The target is the ribosome maturation factor RimP from Intrasporangiaceae, a bacterial protein that helps assemble the small ribosomal subunit. The site is one face of a helix, together with the neighbouring strand and nearby loops.

Target sequence: MGSDQDILEQVSDALGDDFTVAAVAVTPAGKRRVARITVERPVADPVGDTPVEPLTLDEIADATRLVSDALDASDVMGSQPYTLEVSTPGTDRPLTEPMHFRRTVGRLVEVTLRGSAADGLAPQGAKGDGTQVTGRVLATTADGVDLHVKGTKRSAPHTQHIPFAEISKGVAQVEFTRPDTTPAPGETED

The binder is a 123-residue nanobody, which starts as: DVQLVESGGGLVQPGGSLRLSCAASGFTFGIDVQGWFRQAPGKEREFIGAILVERGIAFYAVSVKGRFTISRDNSKNTLYLQMNSLRPEDTAVYYCAAVARKGKDDSDRTDYWGQGTLVTVSS

Predicted complex (target, then binder):
């Protein structure tokens, strides 16, 4: 039976350039195994300023077919039965790597700063060690993320660059007033 | 005409369960994929899970791992979402979706959406 790395290689080969494998996990569930493959839209460069669209249902289904076929044709899972689960990352994934922030271009995020970085990067209105900065991701660069920080009654809106080295984590935020740009859910009949 | 109709939403306490249904009708060339999405206020639409109808393979978002189960009754052309151990962050409008062909050619595939059913998880 291959390792998770062997499974990753087989699945990545089958998905090619059409999908990125974000994670592979094989866990026991009684006498069966669950093989969980997490996929997402490929993004070649952690530097950029264009939004990354979520996978559509059809795209996730295509990835599932490719993964299923690859694992069925390969010996990497061995002869014991398993259940395949293909998934996508959740919208609440903590942002801890440059590529995570790259995928949030156009989204509102809250960035938690490491304590020592707060002195040089605190936005207007921010407080305390472990300062949190909330802003819309404009772009990622080689060394950090550019945020548009919305103004308040006490502070002007501004652009703030935050080096990745100064970030503890990021979390995507709720944007009640921003319309969803996906096709409107609704009537598919007359 | 094609139709997806969700039902089963409502108000539930944290730790509770709900079962959502999505009845499909009018799909002359069958359904390739049927699944669930949700959208919380101010967030982008989030994939929950789906089933490849002919293969019977279910696939799920990481956020619902182990708590939600998708099943389908092919004789009723109905998709189910069993939601257990519900949390306040599961509060959203839940949408049924399908990928199906409009005609005999595989290139005629298109997405269909229901109107949604509200699930509120409130302590």

All structures here are computed, and every effect on binding comes from a calculated assessment of the interface rather than from an experiment. Numbering is sequential along each chain and follows no antibody scheme.

In the starting model, binder V33, F37 and V99 gather around L57 of the target helix, while binder F47, L52 and F59 cover target I60, A61 and T64. Binder Y60 and V62 form backbone hydrogen bonds with the target strand at V86 and T88. Salt bridges link binder E44 to target R107, binder R55 to target D69, and binder R109 to target D58 and D62. Each variant is made from, and compared with, the best design so far, called the parent.

## Variant 1: F59V and V99I

Binder F59 in CDR2 lies against target I60, A61, T64 and V86, and binder V99 in CDR3 touches target L57. With F59V and V99I, predicted affinity increases greatly, and this variant becomes the parent.

V59 keeps the ring's partners except A61, while I99 reaches target D58 as well as L57. Binder K65 also gains a salt bridge to target E85. A compact side chain may settle more easily between helix and strand, but either edit could account for the gain.

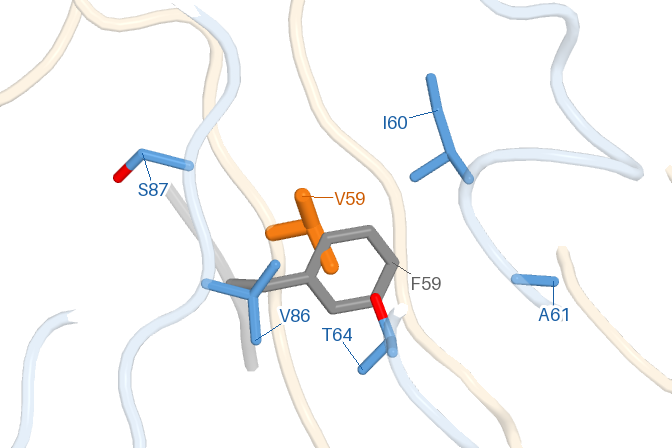
F59V beside target I60, A61, T64, V86 and S87, with the old side chain gray, the new one orange and target residues blue. These views use one predicted model apiece and draw its polar contacts as dashes; a bond that most other predictions lack is treated as absent in the text.

## Variant 2: G35D and D111V

G35D adds an acid where CDR1 only grazes target L57, and D111V removes one from CDR3 that has no lasting target contact. The variant scores far below the parent.

No reliable pose emerges. Burying a carboxylate beside a leucine is a plausible cost, though D111V may contribute.

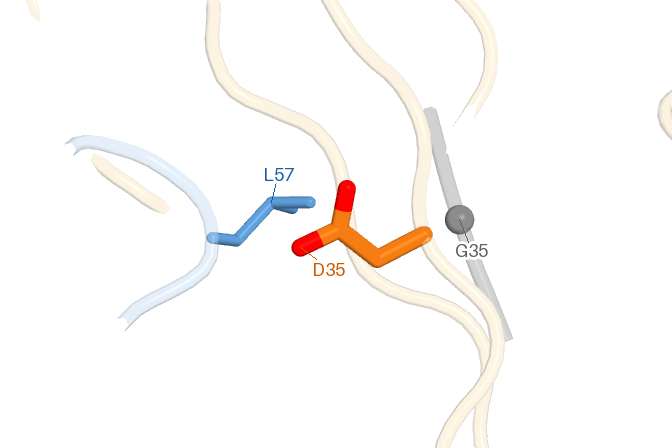
G35D near target L57, with the variant superimposed on the parent's pose.

## Variant 3: D32E and R109G

D32E lengthens a CDR1 acid paired with target R65. R109G removes a CDR3 side chain that leans on target D58 and pairs with its charge, but also lies near the positive R65. Predicted affinity is essentially unchanged, so the parent stays.

E32 keeps its salt bridge but approaches the negative target D62, and G109 loses touch with the target. Perhaps the arginine's attraction and repulsion roughly cancel, or the edits offset each other.

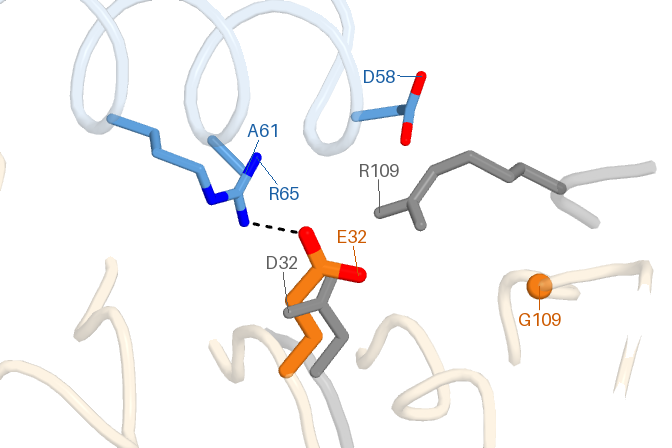
D32E and R109G with target D58, A61 and R65.

## Variant 4: V59F and R109K

V59F restores the ring where valine touches target I60, T64 and V86, while R109K shortens the partner of target D58. The predicted effect is strongly negative.

K109 keeps the salt bridge, but F59 trades target T64 for L57 and A61. The binder shifts, losing its salt bridge to target R107 and the backbone bond from V62 to target T88. The ring may be displacing it, although neither edit is tested alone.

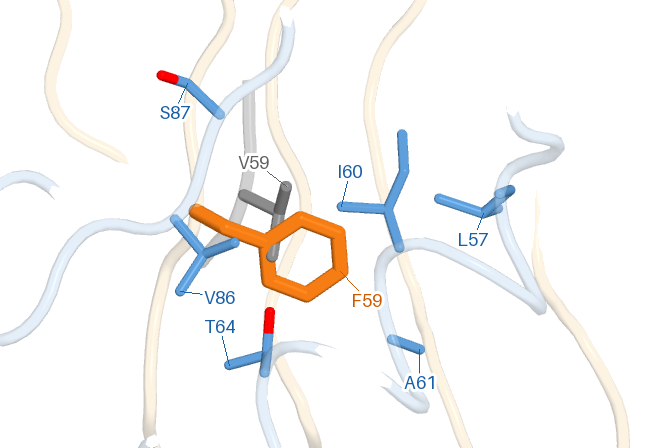
V59F among target L57, I60, A61, T64, V86 and S87.

## Variant 5: V59F and D106S

V59F again replaces the valine between helix and strand, now with D106S at a CDR3 position lacking a steady target partner. This pair comes out far behind in the prediction.

F59 adds contacts with target L57 and A61, while the salt bridges to target R107 and E85 disappear. S106 remains uninvolved, so suspicion falls on the phenylalanine shared with the previous variant.

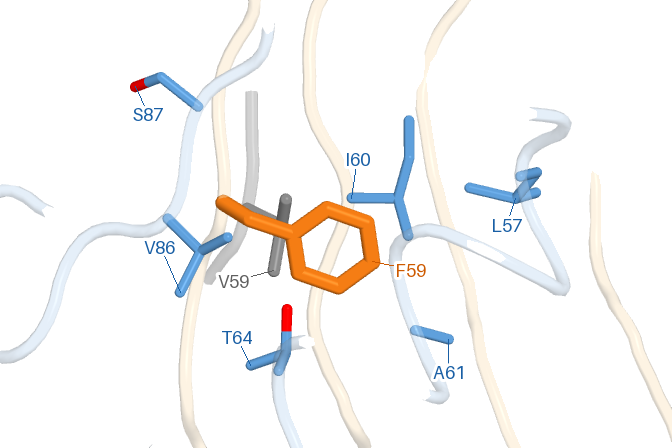
V59F and the surrounding target L57, I60, A61, T64, V86 and S87.

## Variant 6: R109K and D111Q

R109K alters the arginine paired with target D58, and D111Q neutralizes a CDR3 acid that makes no regular target contact. The variant scores above the parent and takes its place.

Q111 now rests against target L57, whereas K109 loses the D58 salt bridge and stays near target R65. Extra cover for L57, or less negative charge near D58, may outweigh the lost ion pair.

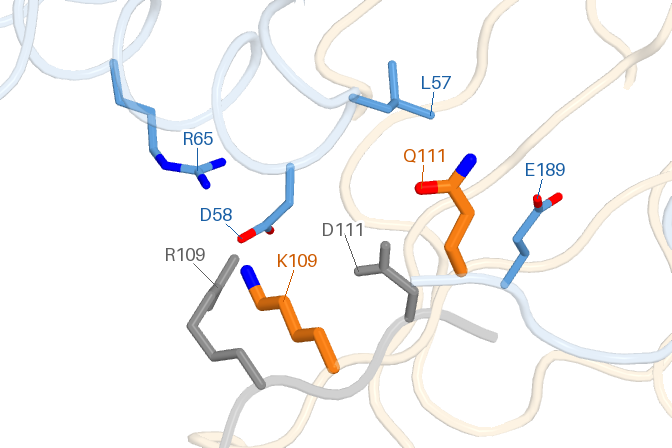
R109K and D111Q with target L57, D58, R65 and E189.

## Variant 7: V33Q and T110I

V33Q puts an amide where a CDR1 valine meets target L57 and A61, and T110I changes a CDR3 residue with no stable target contact. Predicted affinity decreases sharply.

The binder cannot be placed with confidence. Glutamine is longer and needs hydrogen-bond partners, so it may suit this nonpolar patch poorly, but T110I cannot be cleared.

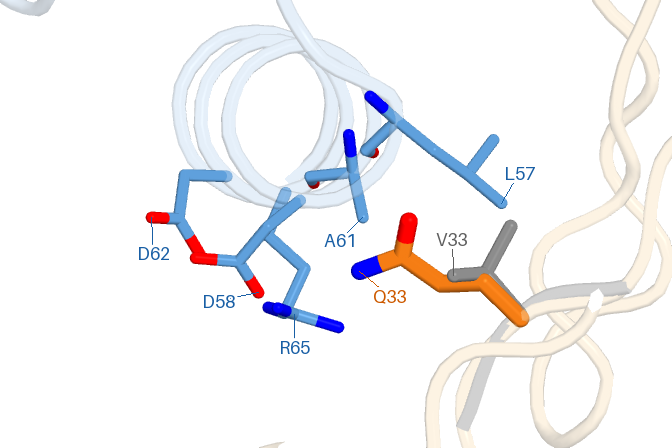
V33Q overlaid on the parent's pose, near target L57, D58, A61, D62 and R65.

## Variant 8: I57E and Y112W

I57E charges a CDR2 position that touches target T64 and L84, while Y112W enlarges a CDR3 ring with no consistent target partner. Together they are predicted to be very harmful.

Binder E57 gives up that packing for a hydrogen bond to target S68, and W112 reaches target T188. The likelier problem is the lost hydrophobic contact, which an exposed hydrogen bond would seldom repay.

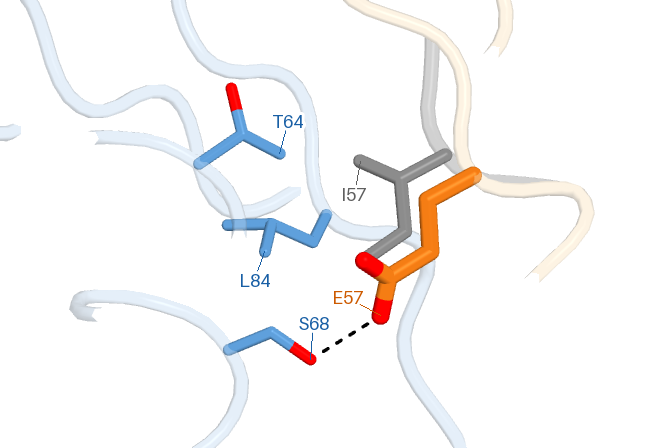
Binder I57E beside target T64, S68 and L84.

## Variant 9: A58P and V59F

A58P changes a CDR2 residue whose backbone bonds to target V86, and V59F enlarges its neighbour against target I60, T64 and V86. The variant scores about level with the parent and is not kept.

P58 preserves the backbone bond. F59 now contacts target V39, I60, V86, S87 and T88, lying more toward the strand. Proline may help the ring find a tolerable position, suggesting that its cost depends on context.

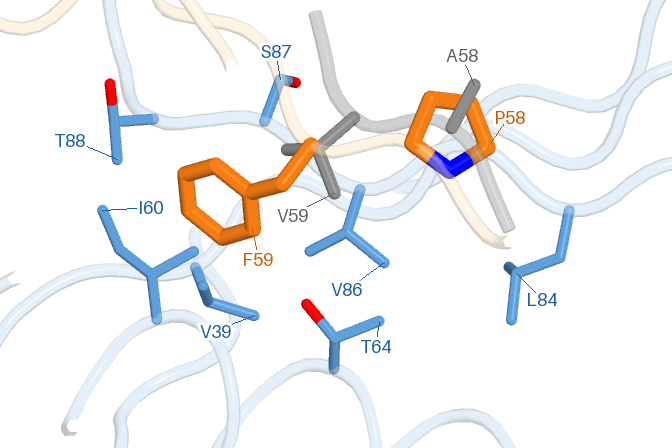
V59F and A58P with target V39, I60, T64, L84, V86, S87 and T88.

## Variant 10: L52F and V59Y

L52F and V59Y bring aromatic rings into CDR2, where leucine touches target A61 and T64 and valine touches target I60, T64 and V86. The prediction puts this variant far behind.

There is no dependable pose to inspect. Two larger side chains could crowd the helix, but their shares cannot be separated.

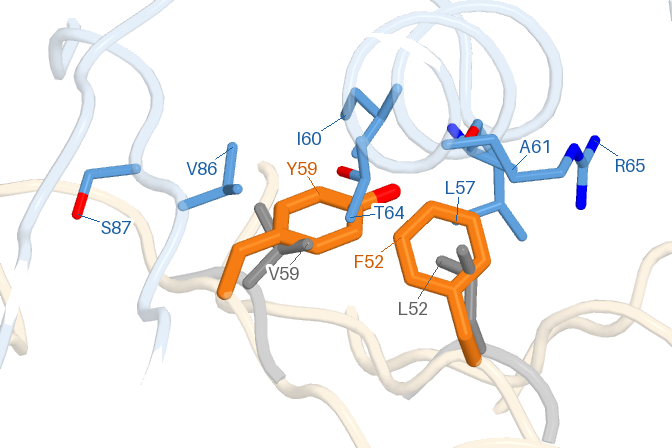
L52F and V59Y placed on the parent's pose, with target L57, I60, A61, T64, R65, V86 and S87.

## Variant 11: L52Y and V59L

L52Y places a phenol at the contact with target A61 and T64, and V59L lengthens the side chain facing target I60, T64 and V86. The result scores far below the parent.

Again the placement is uncertain. Tyrosine may be too bulky against the helix, and leucine may fit less neatly than the shorter, beta-branched valine.

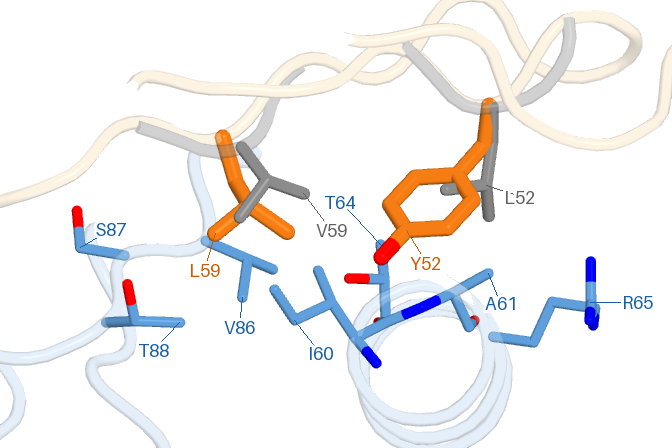
L52Y and V59L superimposed on the parent's pose, with target I60, A61, T64, R65, V86, S87 and T88.

## Variant 12: I57V and V59F

I57V trims the binder residue lying on target T64 and L84, while V59F enlarges the one on target I60, T64 and V86. Predicted affinity decreases by a wide margin.

V57 keeps its partners, and F59 again extends toward target L57 and A61. If that orientation is the trouble, shrinking a nearby side chain does not relieve it.

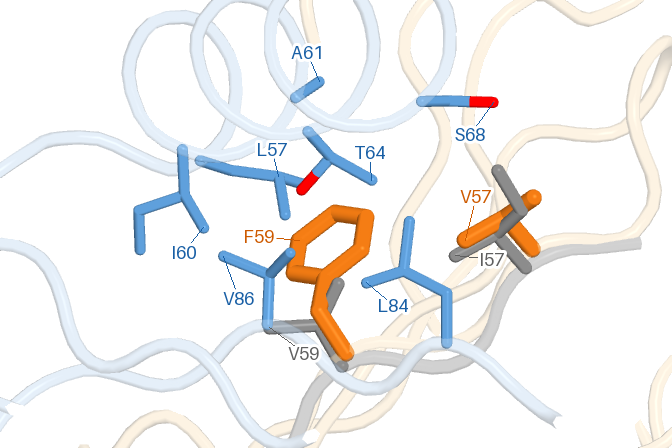
V59F and I57V with target L57, I60, A61, T64, S68, L84 and V86.

## Variant 13: V59F and D106S

V59F and D106S return, now on the parent carrying K109 and Q111. The valine still touches target I60, T64 and V86, and the aspartate has no steady partner. The predicted effect is negative.

F59 spreads onto target L57 and A61, and S106 stays free. Hydrogen bonds from binder R55 to target S68 and from binder Y60 to target T88 are lost, consistent with the ring disturbing how the binder sits.

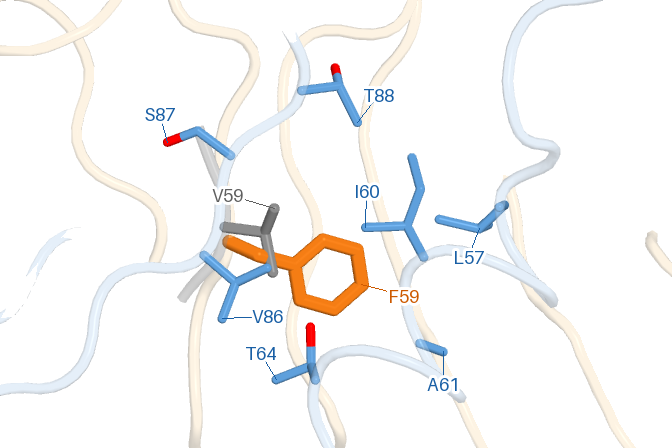
V59F against target L57, I60, A61, T64, V86, S87 and T88.

## Variant 14: K102P and D108E

K102P and D108E alter CDR3 residues that do not consistently reach the target. They are predicted to be harmless but bring no gain, and the parent stays.

Neither new residue engages the target, which probably explains the indifference.

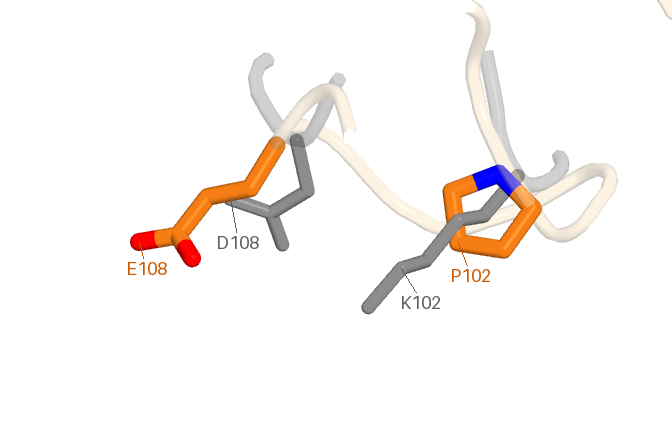
K102P and D108E, with no target residue near enough to draw.

## Variant 15: L52F and I99L

L52F enlarges the leucine on target A61 and T64, and I99L moves the branch point of the side chain on target L57 and D58. The pair is predicted to be highly harmful.

No trustworthy pose results, so contacts cannot explain the loss. It echoes the earlier variants with a ring at binder position 52, though I99L may also matter.

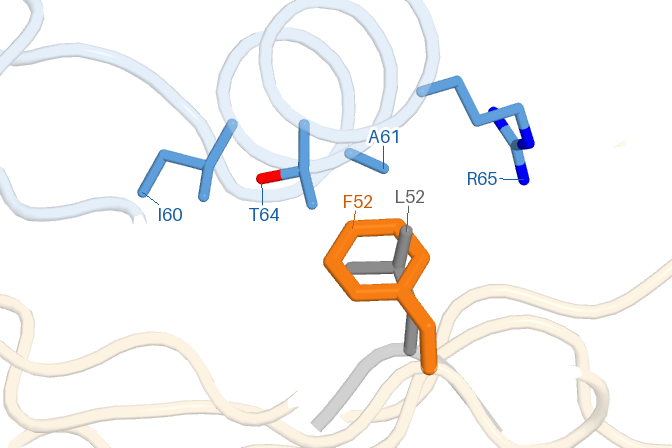
L52F near target I60, A61, T64 and R65.

## Variant 16: L52F and I99K

L52F, at the contact with target A61 and T64, now accompanies I99K, which charges the position touching target L57 and D58. This variant also scores far below the parent.

The model settles on no convincing arrangement. Lysine could in principle pair with D58, but may cover L57 poorly, and the ring remains a suspect.

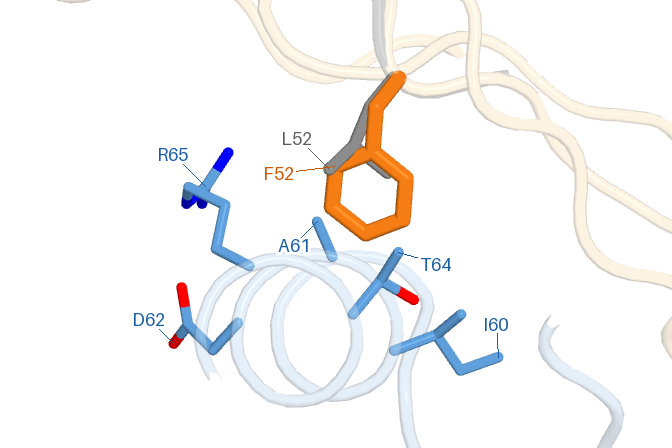
L52F overlaid on the parent's pose, with target I60, A61, D62, T64 and R65.

## Variant 17: V33I and A58P

V33I adds a carbon to the CDR1 side chain on target L57 and A61, and A58P constrains the backbone that bonds to target V86. The variant comes out ahead in the prediction and becomes the parent.

I33 keeps the valine's partners and also reaches target I60. P58 retains its hydrogen bond, and binder K43 picks up target F176. Fuller hydrophobic packing and a stiffer CDR2 are both plausible contributors.

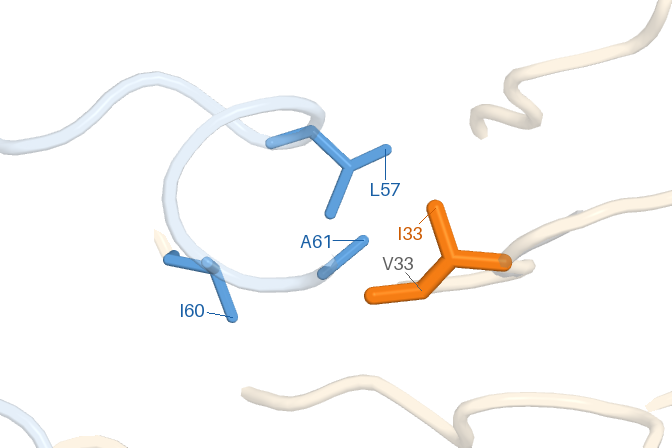
V33I beside target L57, I60 and A61.

## Variant 18: L52I and I99H

L52I reshapes the leucine now touching target A61, T64 and R65, while I99H puts an imidazole at the contact with target L57 and D58. Predicted affinity decreases, and the parent is retained.

I52 loses target R65, H99 loses target L57, and binder K43 leaves target F176. Each edit thins the packing along the helix, so either may be responsible.

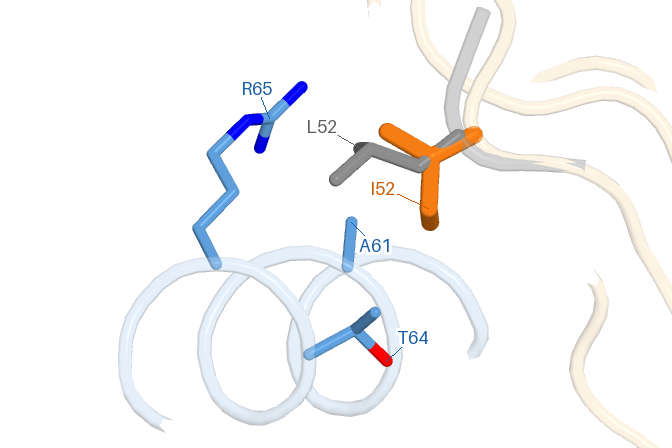
L52I with target A61, T64 and R65.

## What this target wants from a binder

The best design is variant 17, carrying V33I, A58P, F59V, V99I, R109K and D111Q. It scores far above the start, and its interface is predicted with confidence.

Final sequence: DVQLVESGGGLVQPGGSLRLSCAASGFTFGIDIQGWFRQAPGKEREFIGAILVERGIPVYAVSVKGRFTISRDNSKNTLYLQMNSLRPEDTAVYYCAAIARKGKDDSDKTQYWGQGTLVTVSS

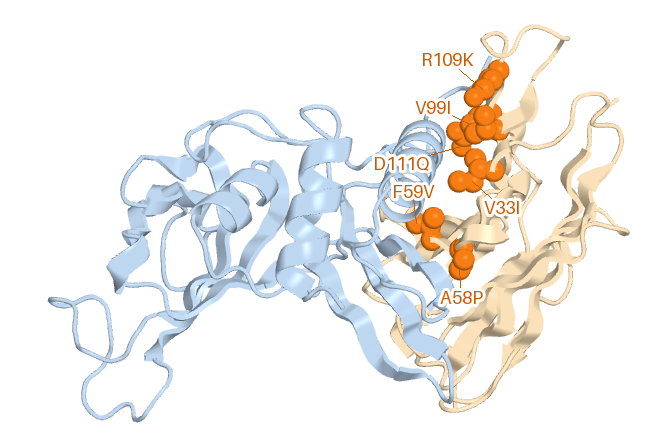
The final complex, with the target pale blue, the binder pale orange and side chains that differ from the start as orange spheres.

The predictions favor closely fitted, mostly nonpolar cover for target L57, I60, A61 and T64. On the binder, that means isoleucine at 33, 57 and 99, leucine at 52 and valine at 59, supported by framework F37 and F47, with Q111 also covering target L57. Because edits came in pairs, these individual preferences are inferences.

Binder P58, Y60 and V62 hold the target strand through backbone hydrogen bonds to V86 and T88. Around this core, binder D32, E44 and R55 pair with target R65, R107 and D69, respectively. The salt bridge from binder position 109 appears dispensable, and the edits at 102 and 108 make little difference.

The predictions disfavor variants with aromatic rings at binder position 52, or with polar or charged replacements at 33, 35, 57 and 99. Larger side chains at 59 are also best avoided, the exception being phenylalanine beside P58, which only breaks even. Small aliphatic adjustments that cover the helix while preserving the strand pairing are the most promising moves.